The binder covers a strongly acidic surface of an acyl carrier protein from Bacteroidota: a loop crowded with aspartates and glutamates, and a more hydrophobic patch on the helix beside it.

Target sequence: MKEELLYKIAEILEEDEITIEDELNGFDEWDSLTGLSIIALVDSEYNKTLSNEQIKQFVTVGDLVAFILE

Starting nanobody: QVQLVESGGGVVQPGRSLRLSCAASGSVSSISRVGWYRQAPGKQRELVASIRIEKDRINYADSVKGRFTISRDNSKNTMYLQMNSLKPEDTAVYYCYAILRQEGRVVVLPSDYYWGQGTQVTVSS

Structure prediction before any mutation:
Amino acid sequence: MKEELLYKIAEILEEDEITIEDELNGFDEWDSLTGLSIIALVDSEYNKTLSNEQIKQFVTVGDLVAFILE
Amino acid sequence: QVQLVESGGGVVQPGRSLRLSCAASGSVSSISRVGWYRQAPGKQRELVASIRIEKDRINYADSVKGRFTISRDNSKNTMYLQMNSLKPEDTAVYYCYAILRQEGRVVVLPSDYYWGQGTQVTVSS
């Protein structure tokens, strides 16, 4: 579900508050390692393939969530 | 539980500056984030700038970066948006907003947002 996904993304990014309007590049922990963690989450729990190139193109948390849940 | 009052909007020529203010009252100690959104006619609202208070993290939309500066005065529970080098594309209703921290909850819901009434900024070409 959308809220559960947001919670897991926040855990990966070590954030205690997250909104769909948040820009991914604005998080202190947004880097290649946390990107790989999100790719693994999406593959294992949402059965969806997300590439490094795709993850770099998302601007906001909402963009990422929309792709994962479509 | 939180009330927000904006001021400072107006009509200006391109290249000029405006400073918006947003005064907060009520449960101000619970505010975790403040910032500005704007909405131009026929467009969806967009984030302009925000401050994550406890982390002192400031974010700007790419379209305003380098021209706009968000700041706050903790002693007055007031935040400001200094808008320099204004362009016709900046024409919009500007809304200040606040998010109140909910204990034990990470995901922010729409009901956690508090909005000001909006102030019109018009940059005539």
């Amino acid at each position: 579900m959308k809220e559960e996904l947001l919670y897991k993304i926040a855990e990966i990014l070590e954030e205690d508050e997250i909104t769909i309007e948040d820009e991914l590049n604005g998080f202190d922990e947004w880097d290649s390692l946390t990107g790989l963690s999100i790719i693994a989450l999406v593959d294992s729990e949402y059965n969806k393939t997300l590439s490094n190139e795709q993850i770099k193109q998302f601007v906001t948390v909402g963009d990422l969530v929309a792709f994962i849940l479509e | 539980q939180v009330q927000l009052v904006e001021s400072g909007g107006g009509v200006v020529q391109p290249g000029r500056s405006l400073r918006l203010s947003c005064a907060a009252s009520g449960s101000v100690s619970s505010i975790s984030r403040v910032g500005w959104y704007r909405q131009a006619p026929g467009k969806q609202r967009e984030l302009v700038a925000s401050i994550r208070i406890e982390k002192d993290r400031i974010n700007y939309a790419d379209s305003v970066k380098g021209r706009f500066t968000i700041s706050r005065d903790n002693s007055k529970n007031t935040m400001y948006l200094q808008m320099n080098s204004l362009k016709p594309e900046d024409t919009a209703v500007y809304y200040c907003y606040a998010i109140l921290r909910q204990e034990g909850r990470v995901v922010v819901l729409p009901s956690d947002y508090y909005w000001g009434q909006g102030t019109q900024v018009t940059v005539s070409s």

Residues are numbered sequentially along each chain, not by an antibody scheme. All structures and outcomes are computed rather than measured, with each effect drawn from comparing predicted interfaces.

At the start, binder Arg33 in CDR1 and Arg52, Lys55 and Arg57 in CDR2 form salt bridges with the acidic loop. In CDR3, Val106 and Val108 make backbone hydrogen bonds to target Ile18, while Val107 rests against the helix. This nanobody is the first working design, the base for substitutions until one improves on it.

## Design 1: positions 54 and 102

Think of glutamate 54 to serine with glutamine 102 to arginine as neutral for predicted binding. Serine removes a CDR2 negative charge near target Asp16 but makes no lasting contact, and neither residue at CDR3 position 102 engages the target. The pair is not kept.

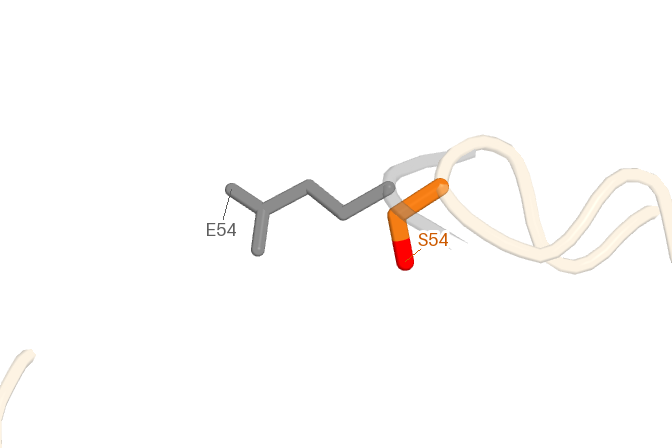
Glutamate 54 to serine, old side chain gray and new orange, with no target residue (blue in other close-ups) near enough to draw. The close-ups each come from a single predicted structure, whose polar contacts are dashed; a bond that most other predictions lack is treated as absent in the text.

## Design 2: positions 52 and 106

Against the working design, arginine 52 to lysine with valine 106 to leucine is predicted to give a poorer binder. Arg52 bridges to target Glu15, Asp16 and Glu17, and binder Val106 lies against target Tyr7. The variant cannot be placed reliably, so contacts cannot show which substitution is responsible.

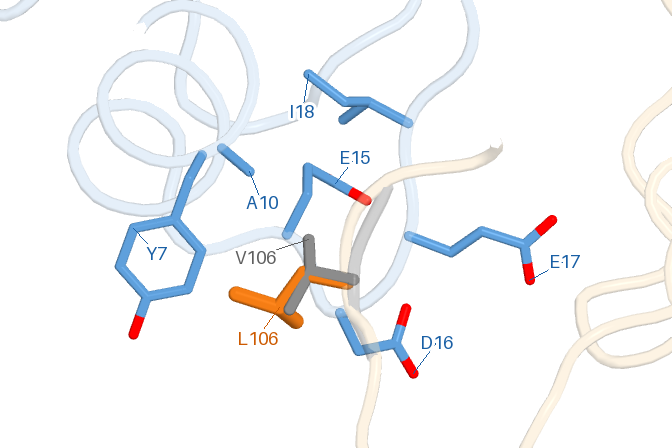
Valine 106 to leucine near target Tyr7, Asp16 and Ile18.

## Design 3: positions 33 and 99

Arginine 33 to glutamine with isoleucine 99 to valine likely makes a looser binder, by prediction. Glutamine lacks the charge that pairs Arg33 with target Glu17 and Asp22, while Ile99 in CDR3 only grazes the loop. Lost charge is a plausible cause, but the variant's placement is uncertain.

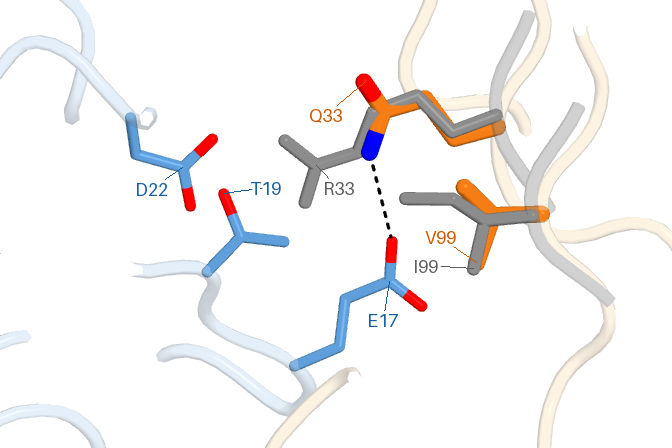
Arginine 33 to glutamine and isoleucine 99 to valine near target Glu17, Thr19 and Asp22.

## Design 4: position 59

Think of asparagine 59 to glutamine as a predicted upgrade to binding. The CDR2 asparagine only brushes target Gly26. Longer by one methylene, glutamine hydrogen-bonds to the backbone of target Glu21 and Glu23. Nearby, binder Leu47 settles against target Glu21 as binder Arg45 loses its salt bridge there, so the gain may reflect a wider adjustment. This becomes the working design.

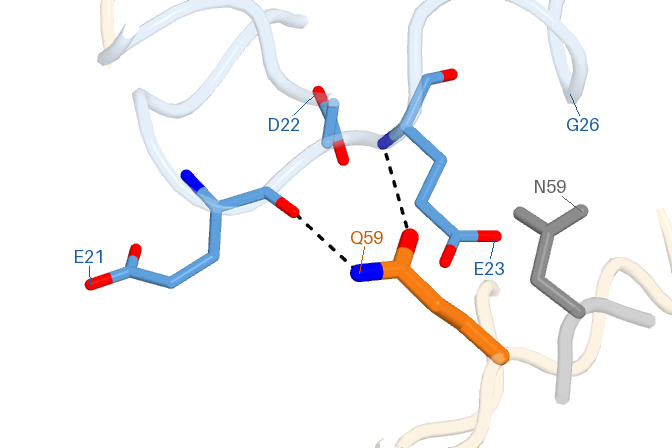
Asparagine 59 to glutamine near target Glu21, Asp22, Glu23 and Gly26.

## Design 5: positions 34 and 57

Valine 34 to isoleucine with arginine 57 to tyrosine is predicted to give a better binder than the working design. Position 57 gives up a salt bridge to target Glu15, and the tyrosine instead hydrogen-bonds to target Glu23 and lies along Asn25 and Gly26. Binder Arg52 shifts from target Asp16 and Glu17 toward Asp22 and Glu23. The ring may suit this stretch, though Ile34, without steady target contact, could help indirectly. Both substitutions are carried forward.

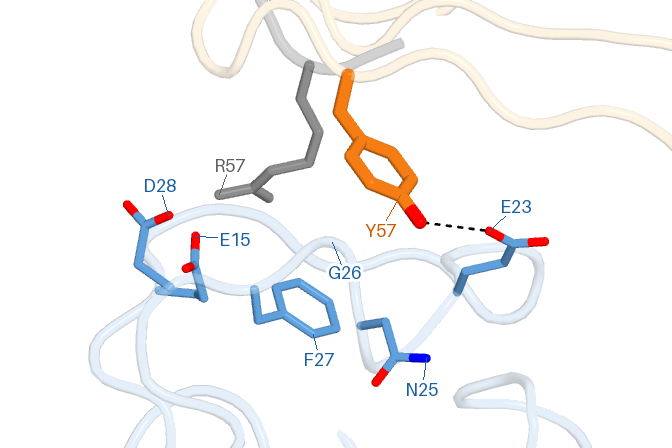
Arginine 57 to tyrosine near target Glu15, Glu23, Asn25 and Gly26.

## Design 6: position 33

Arginine 33 to tyrosine is expected to make the binder much looser. The salt bridges to target Glu17 and Asp22 disappear, and the nanobody docks differently, with its tyrosine at target Ala40 and Asp43. This suggests that arginine helps hold it on the acidic loop.

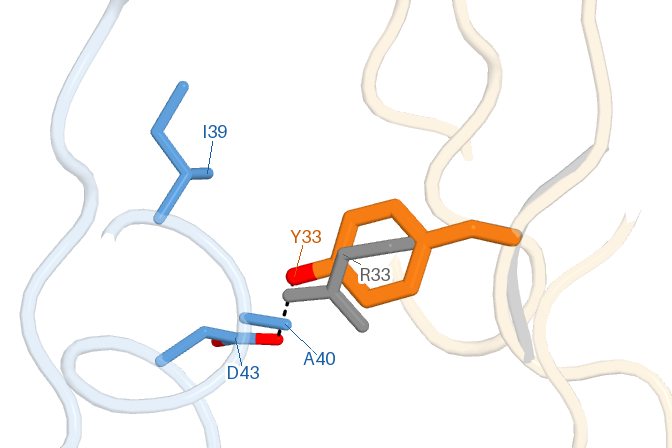
Arginine 33 to tyrosine near target Ile39, Ala40 and Asp43, with the old binder laid onto the new pose.

## Design 7: positions 106 and 109

Think of valine 106 to leucine with leucine 109 to serine as a predicted downgrade. Leu106 keeps the backbone bond to target Ile18 and also reaches Ala10, but binder positions 107 and 109 both lose touch with target Glu3. CDR3 may sit less well on the helix, through either substitution.

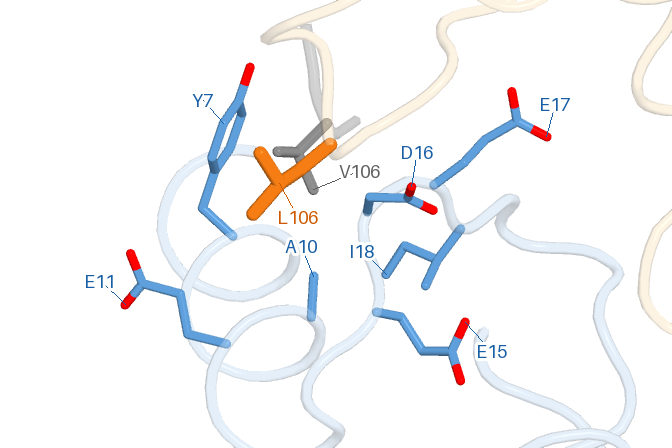
Valine 106 to leucine near target Tyr7, Ala10, Asp16 and Ile18.

## Design 8: position 99

Isoleucine 99 to histidine is predicted to leave binding about unchanged. Isoleucine skims target Glu17 and Thr19, and histidine skims only Glu17, so neither seems to contribute much directly. The working design keeps isoleucine.

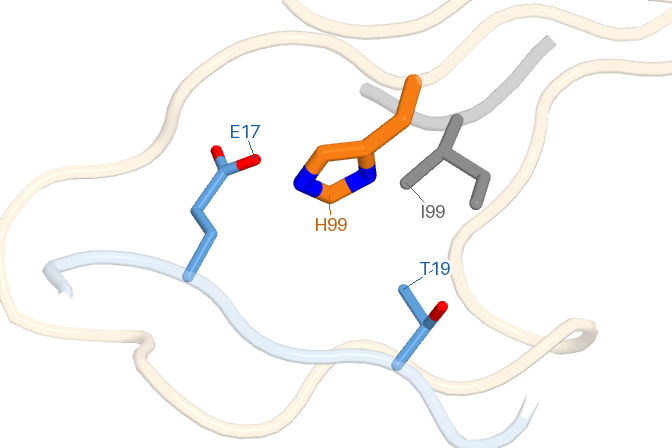
Isoleucine 99 to histidine near target Glu17 and Thr19.

## Design 9: positions 54 and 59

Glutamate 54 to arginine with glutamine 59 to asparagine makes a far looser binder in the prediction. The pair reverses the charge beside target Asp16 and shortens the side chain reaching the backbone of target Glu21 and Glu23. No dependable arrangement of the complex emerges, so contacts do not explain the drop.

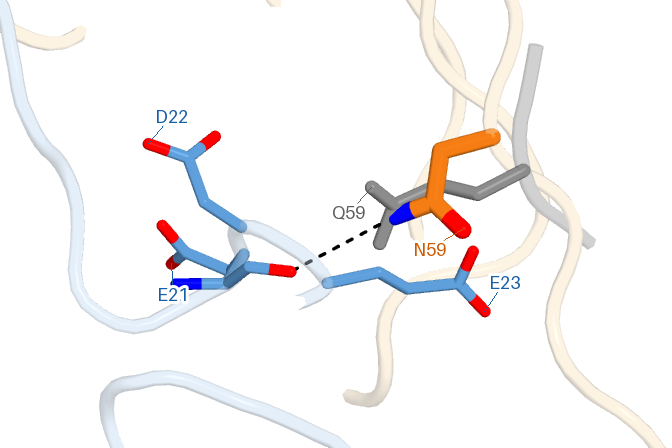
Glutamine 59 to asparagine near target Glu21, Asp22 and Glu23.

## Design 10: position 59

Think of glutamine 59 to asparagine alone as neutral for predicted binding. Asparagine keeps the bond to the backbone of target Glu21 and loses the one to Glu23, while binder Arg52 gains a possibly compensating salt bridge to target Glu15. Glutamine's earlier advantage thus seems to depend on its neighbours, and this reversal alone does not account for design 9. Glutamine stays.

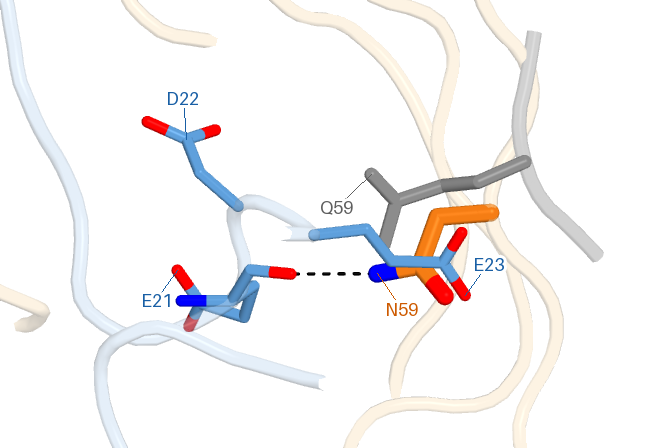
Glutamine 59 to asparagine beside target Glu21, Asp22 and Glu23.

## Design 11: positions 33 and 113

Against the working design, arginine 33 to lysine with tyrosine 113 to glutamine is predicted to give a much poorer binder. Lysine keeps the salt bridge to target Asp22 and hydrogen-bonds to Thr19, but loses Glu17. In CDR3, Gln113 drops the hydrogen bond to target Glu21. Arginine's broad guanidinium may span carboxylates better than lysine's amine, though either substitution could be responsible.

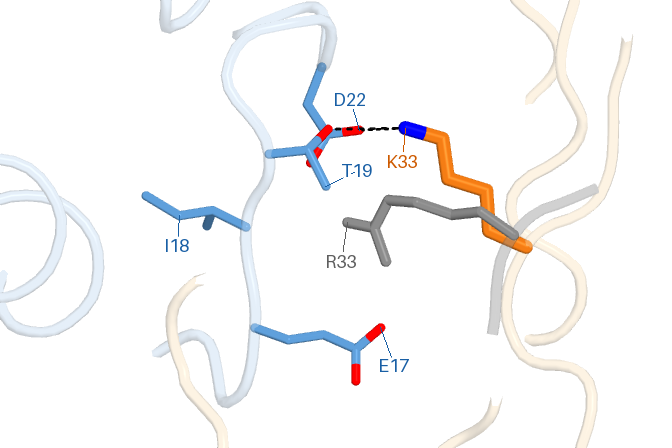
Arginine 33 to lysine near target Glu17, Thr19 and Asp22.

## Design 12: position 101

Arginine 101 to glutamine is expected to loosen binding greatly. This CDR3 arginine forms a salt bridge with target Asp16, whereas the neutral glutamine hardly reaches target Glu17. With no other contact changing, the lost charge pair is the likely cause.

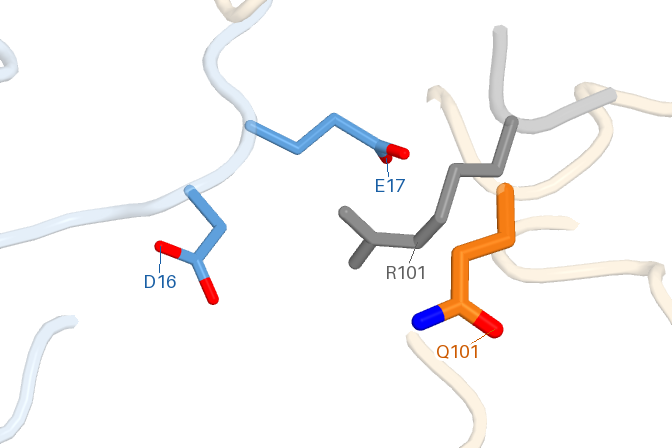
Arginine 101 to glutamine near target Asp16 and Glu17.

## Design 13: position 55

Think of lysine 55 to isoleucine as a large downgrade to predicted binding. Lysine links target Glu15 and Asp28, which a short hydrophobic side chain cannot do. The variant finds no convincing placement, consistent with lysine acting as an anchor.

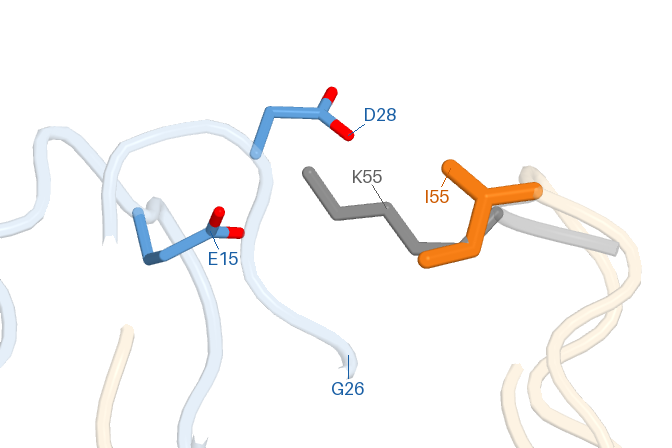
Lysine 55 to isoleucine near target Glu15, Gly26 and Asp28, with the variant laid onto the earlier pose.

## Design 14: position 32

Serine 32 to glutamate is predicted to leave a far poorer binder. The small CDR1 serine hydrogen-bonds to target Glu17. Glutamate loses that bond and brings a larger, negative side chain to an acidic surface, so repulsion is a reasonable explanation.

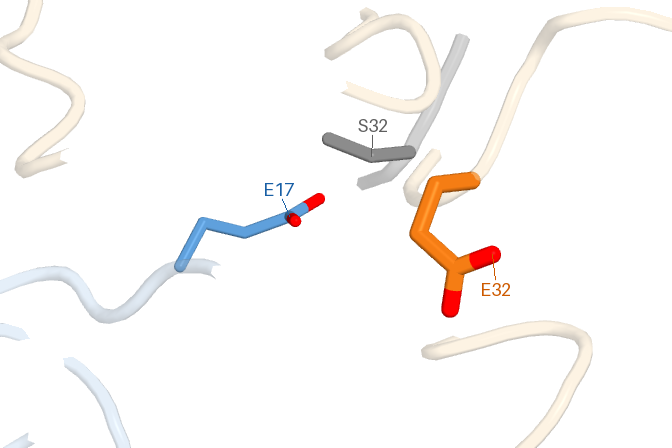
Serine 32 to glutamate near target Glu17.

## Design 15: position 33

Arginine 33 to methionine likely makes the modelled binder much looser. Methionine is long and flexible but cannot form the salt bridges to target Glu17 and Asp22. As with tyrosine, the nanobody relocates, here setting the new side chain against target Leu36 and Ala40.

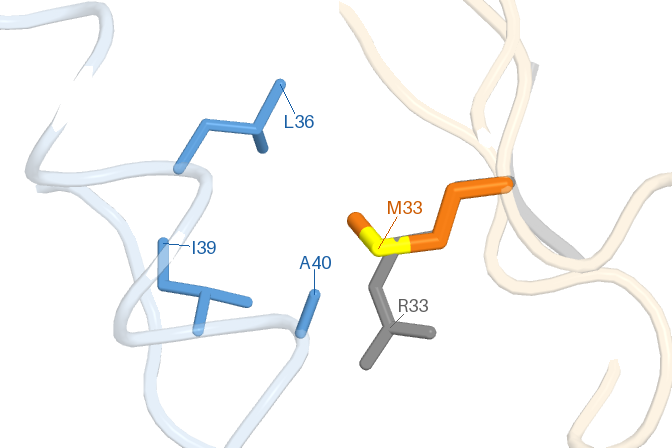
Arginine 33 to methionine near target Leu36, Ile39 and Ala40, with the old binder laid onto the new pose.

## Design 16: position 33

Think of arginine 33 to glutamine alone as a predicted downgrade. A hydrogen bond to target Asp22 replaces the salt bridges to Glu17 and Asp22. The loss is milder than with tyrosine or methionine, perhaps because the amide still engages the acidic loop.

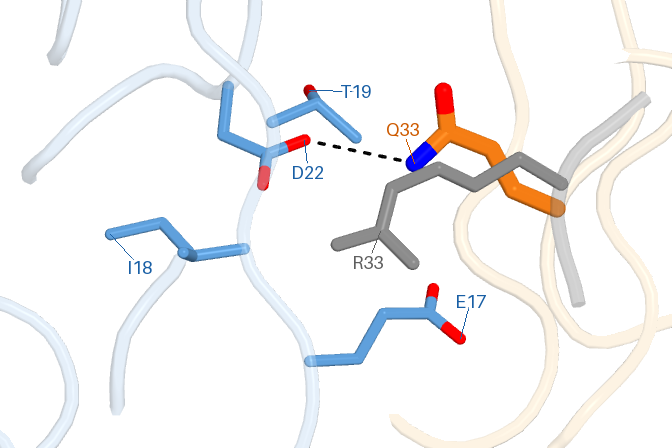
Arginine 33 to glutamine near target Glu17, Thr19 and Asp22.

## Design 17: positions 59 and 99

Against the working design, glutamine 59 to arginine with isoleucine 99 to asparagine is predicted to give a poorer binder. Arg59 trades a bond to the backbone of target Glu23 for a salt bridge with its side chain, binder Asn99 hydrogen-bonds to target Glu17, and binder Arg52 rearranges. These seemingly favorable contacts do not explain the result.

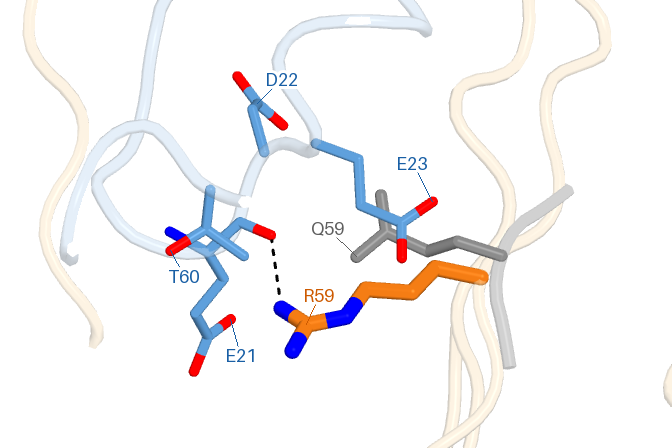
Glutamine 59 to arginine near target Glu21, Asp22 and Glu23.

## Design 18: position 113

Tyrosine 113 to arginine is expected to make the binder neither tighter nor looser. A salt bridge replaces the hydrogen bond to target Glu21, suggesting that either kind of partner serves this carboxylate. Tyrosine stays.

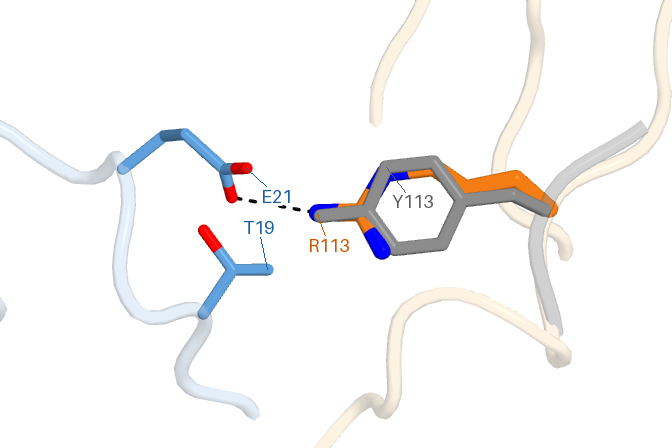
Tyrosine 113 to arginine near target Thr19 and Glu21.

## Design 19: positions 54 and 109

Think of glutamate 54 to arginine with leucine 109 to threonine as a predicted upgrade. Arg54 turns a like-charge encounter with target Asp16 into a salt bridge, binder Thr109 gives up a marginal contact with target Glu3, and binder Arg105 gains a bridge to target Glu17. The charge reversal plausibly helps, but it is never tested alone and also appears in design 9, so any benefit seems to depend on context. Both substitutions are kept.

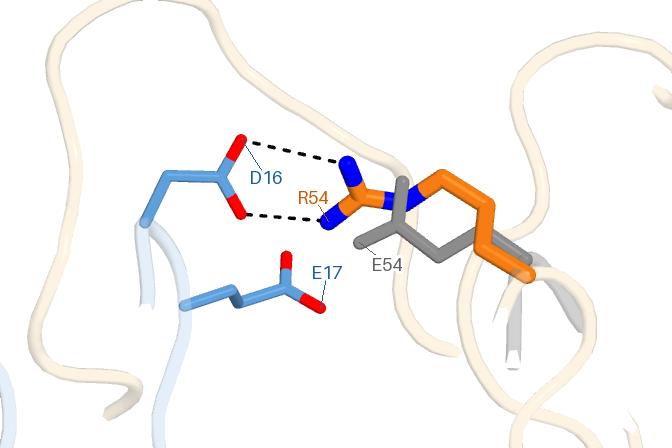
Glutamate 54 to arginine near target Asp16 and Glu17.

## The resulting nanobody

Design 19 is the best overall, with a confidently modelled interface and predicted binding far better than at the start. It carries valine 34 to isoleucine, glutamate 54 to arginine, arginine 57 to tyrosine, asparagine 59 to glutamine and leucine 109 to threonine.

Final sequence: QVQLVESGGGVVQPGRSLRLSCAASGSVSSISRIGWYRQAPGKQRELVASIRIRKDYIQYADSVKGRFTISRDNSKNTMYLQMNSLKPEDTAVYYCYAILRQEGRVVVTPSDYYWGQGTQVTVSS

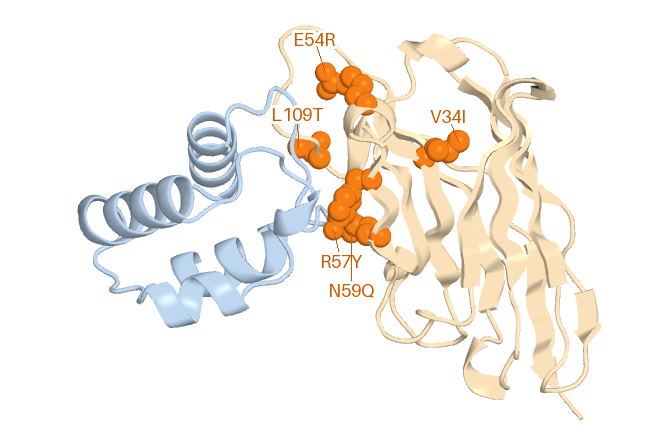
The final complex, target pale blue and binder pale orange, with side chains that differ from the start as orange spheres.

## What this target wants

The predictions favor precisely placed positive charges: binder Arg33 against target Glu17 and Asp22, binder Lys55 between target Glu15 and Asp28, and binder Arg101 against target Asp16. Replacing any of these alone costs predicted binding. Arginine at binder position 54 is favored only in the company of Gln59 and Thr109 among the combinations tried.

Around these charges, the favored binder has a small hydrogen-bonding serine at 32, tyrosine at 57 (tested together with Ile34), an amide at 59 for the target's backbone, and tyrosine or arginine at 113 for target Glu21. Its valines at 106 to 108 cover the helix edge and pair with the backbone of target Ile18.

The predictions argue against glutamate at 32 and uncharged residues at 33, 55 or 101. Leucine at 106, lysine at 33 or 52, arginine at 59 and glutamine at 113 also warrant caution, though each is tested only alongside another substitution. Even on so acidic a surface, an added salt bridge does not reliably improve predicted binding.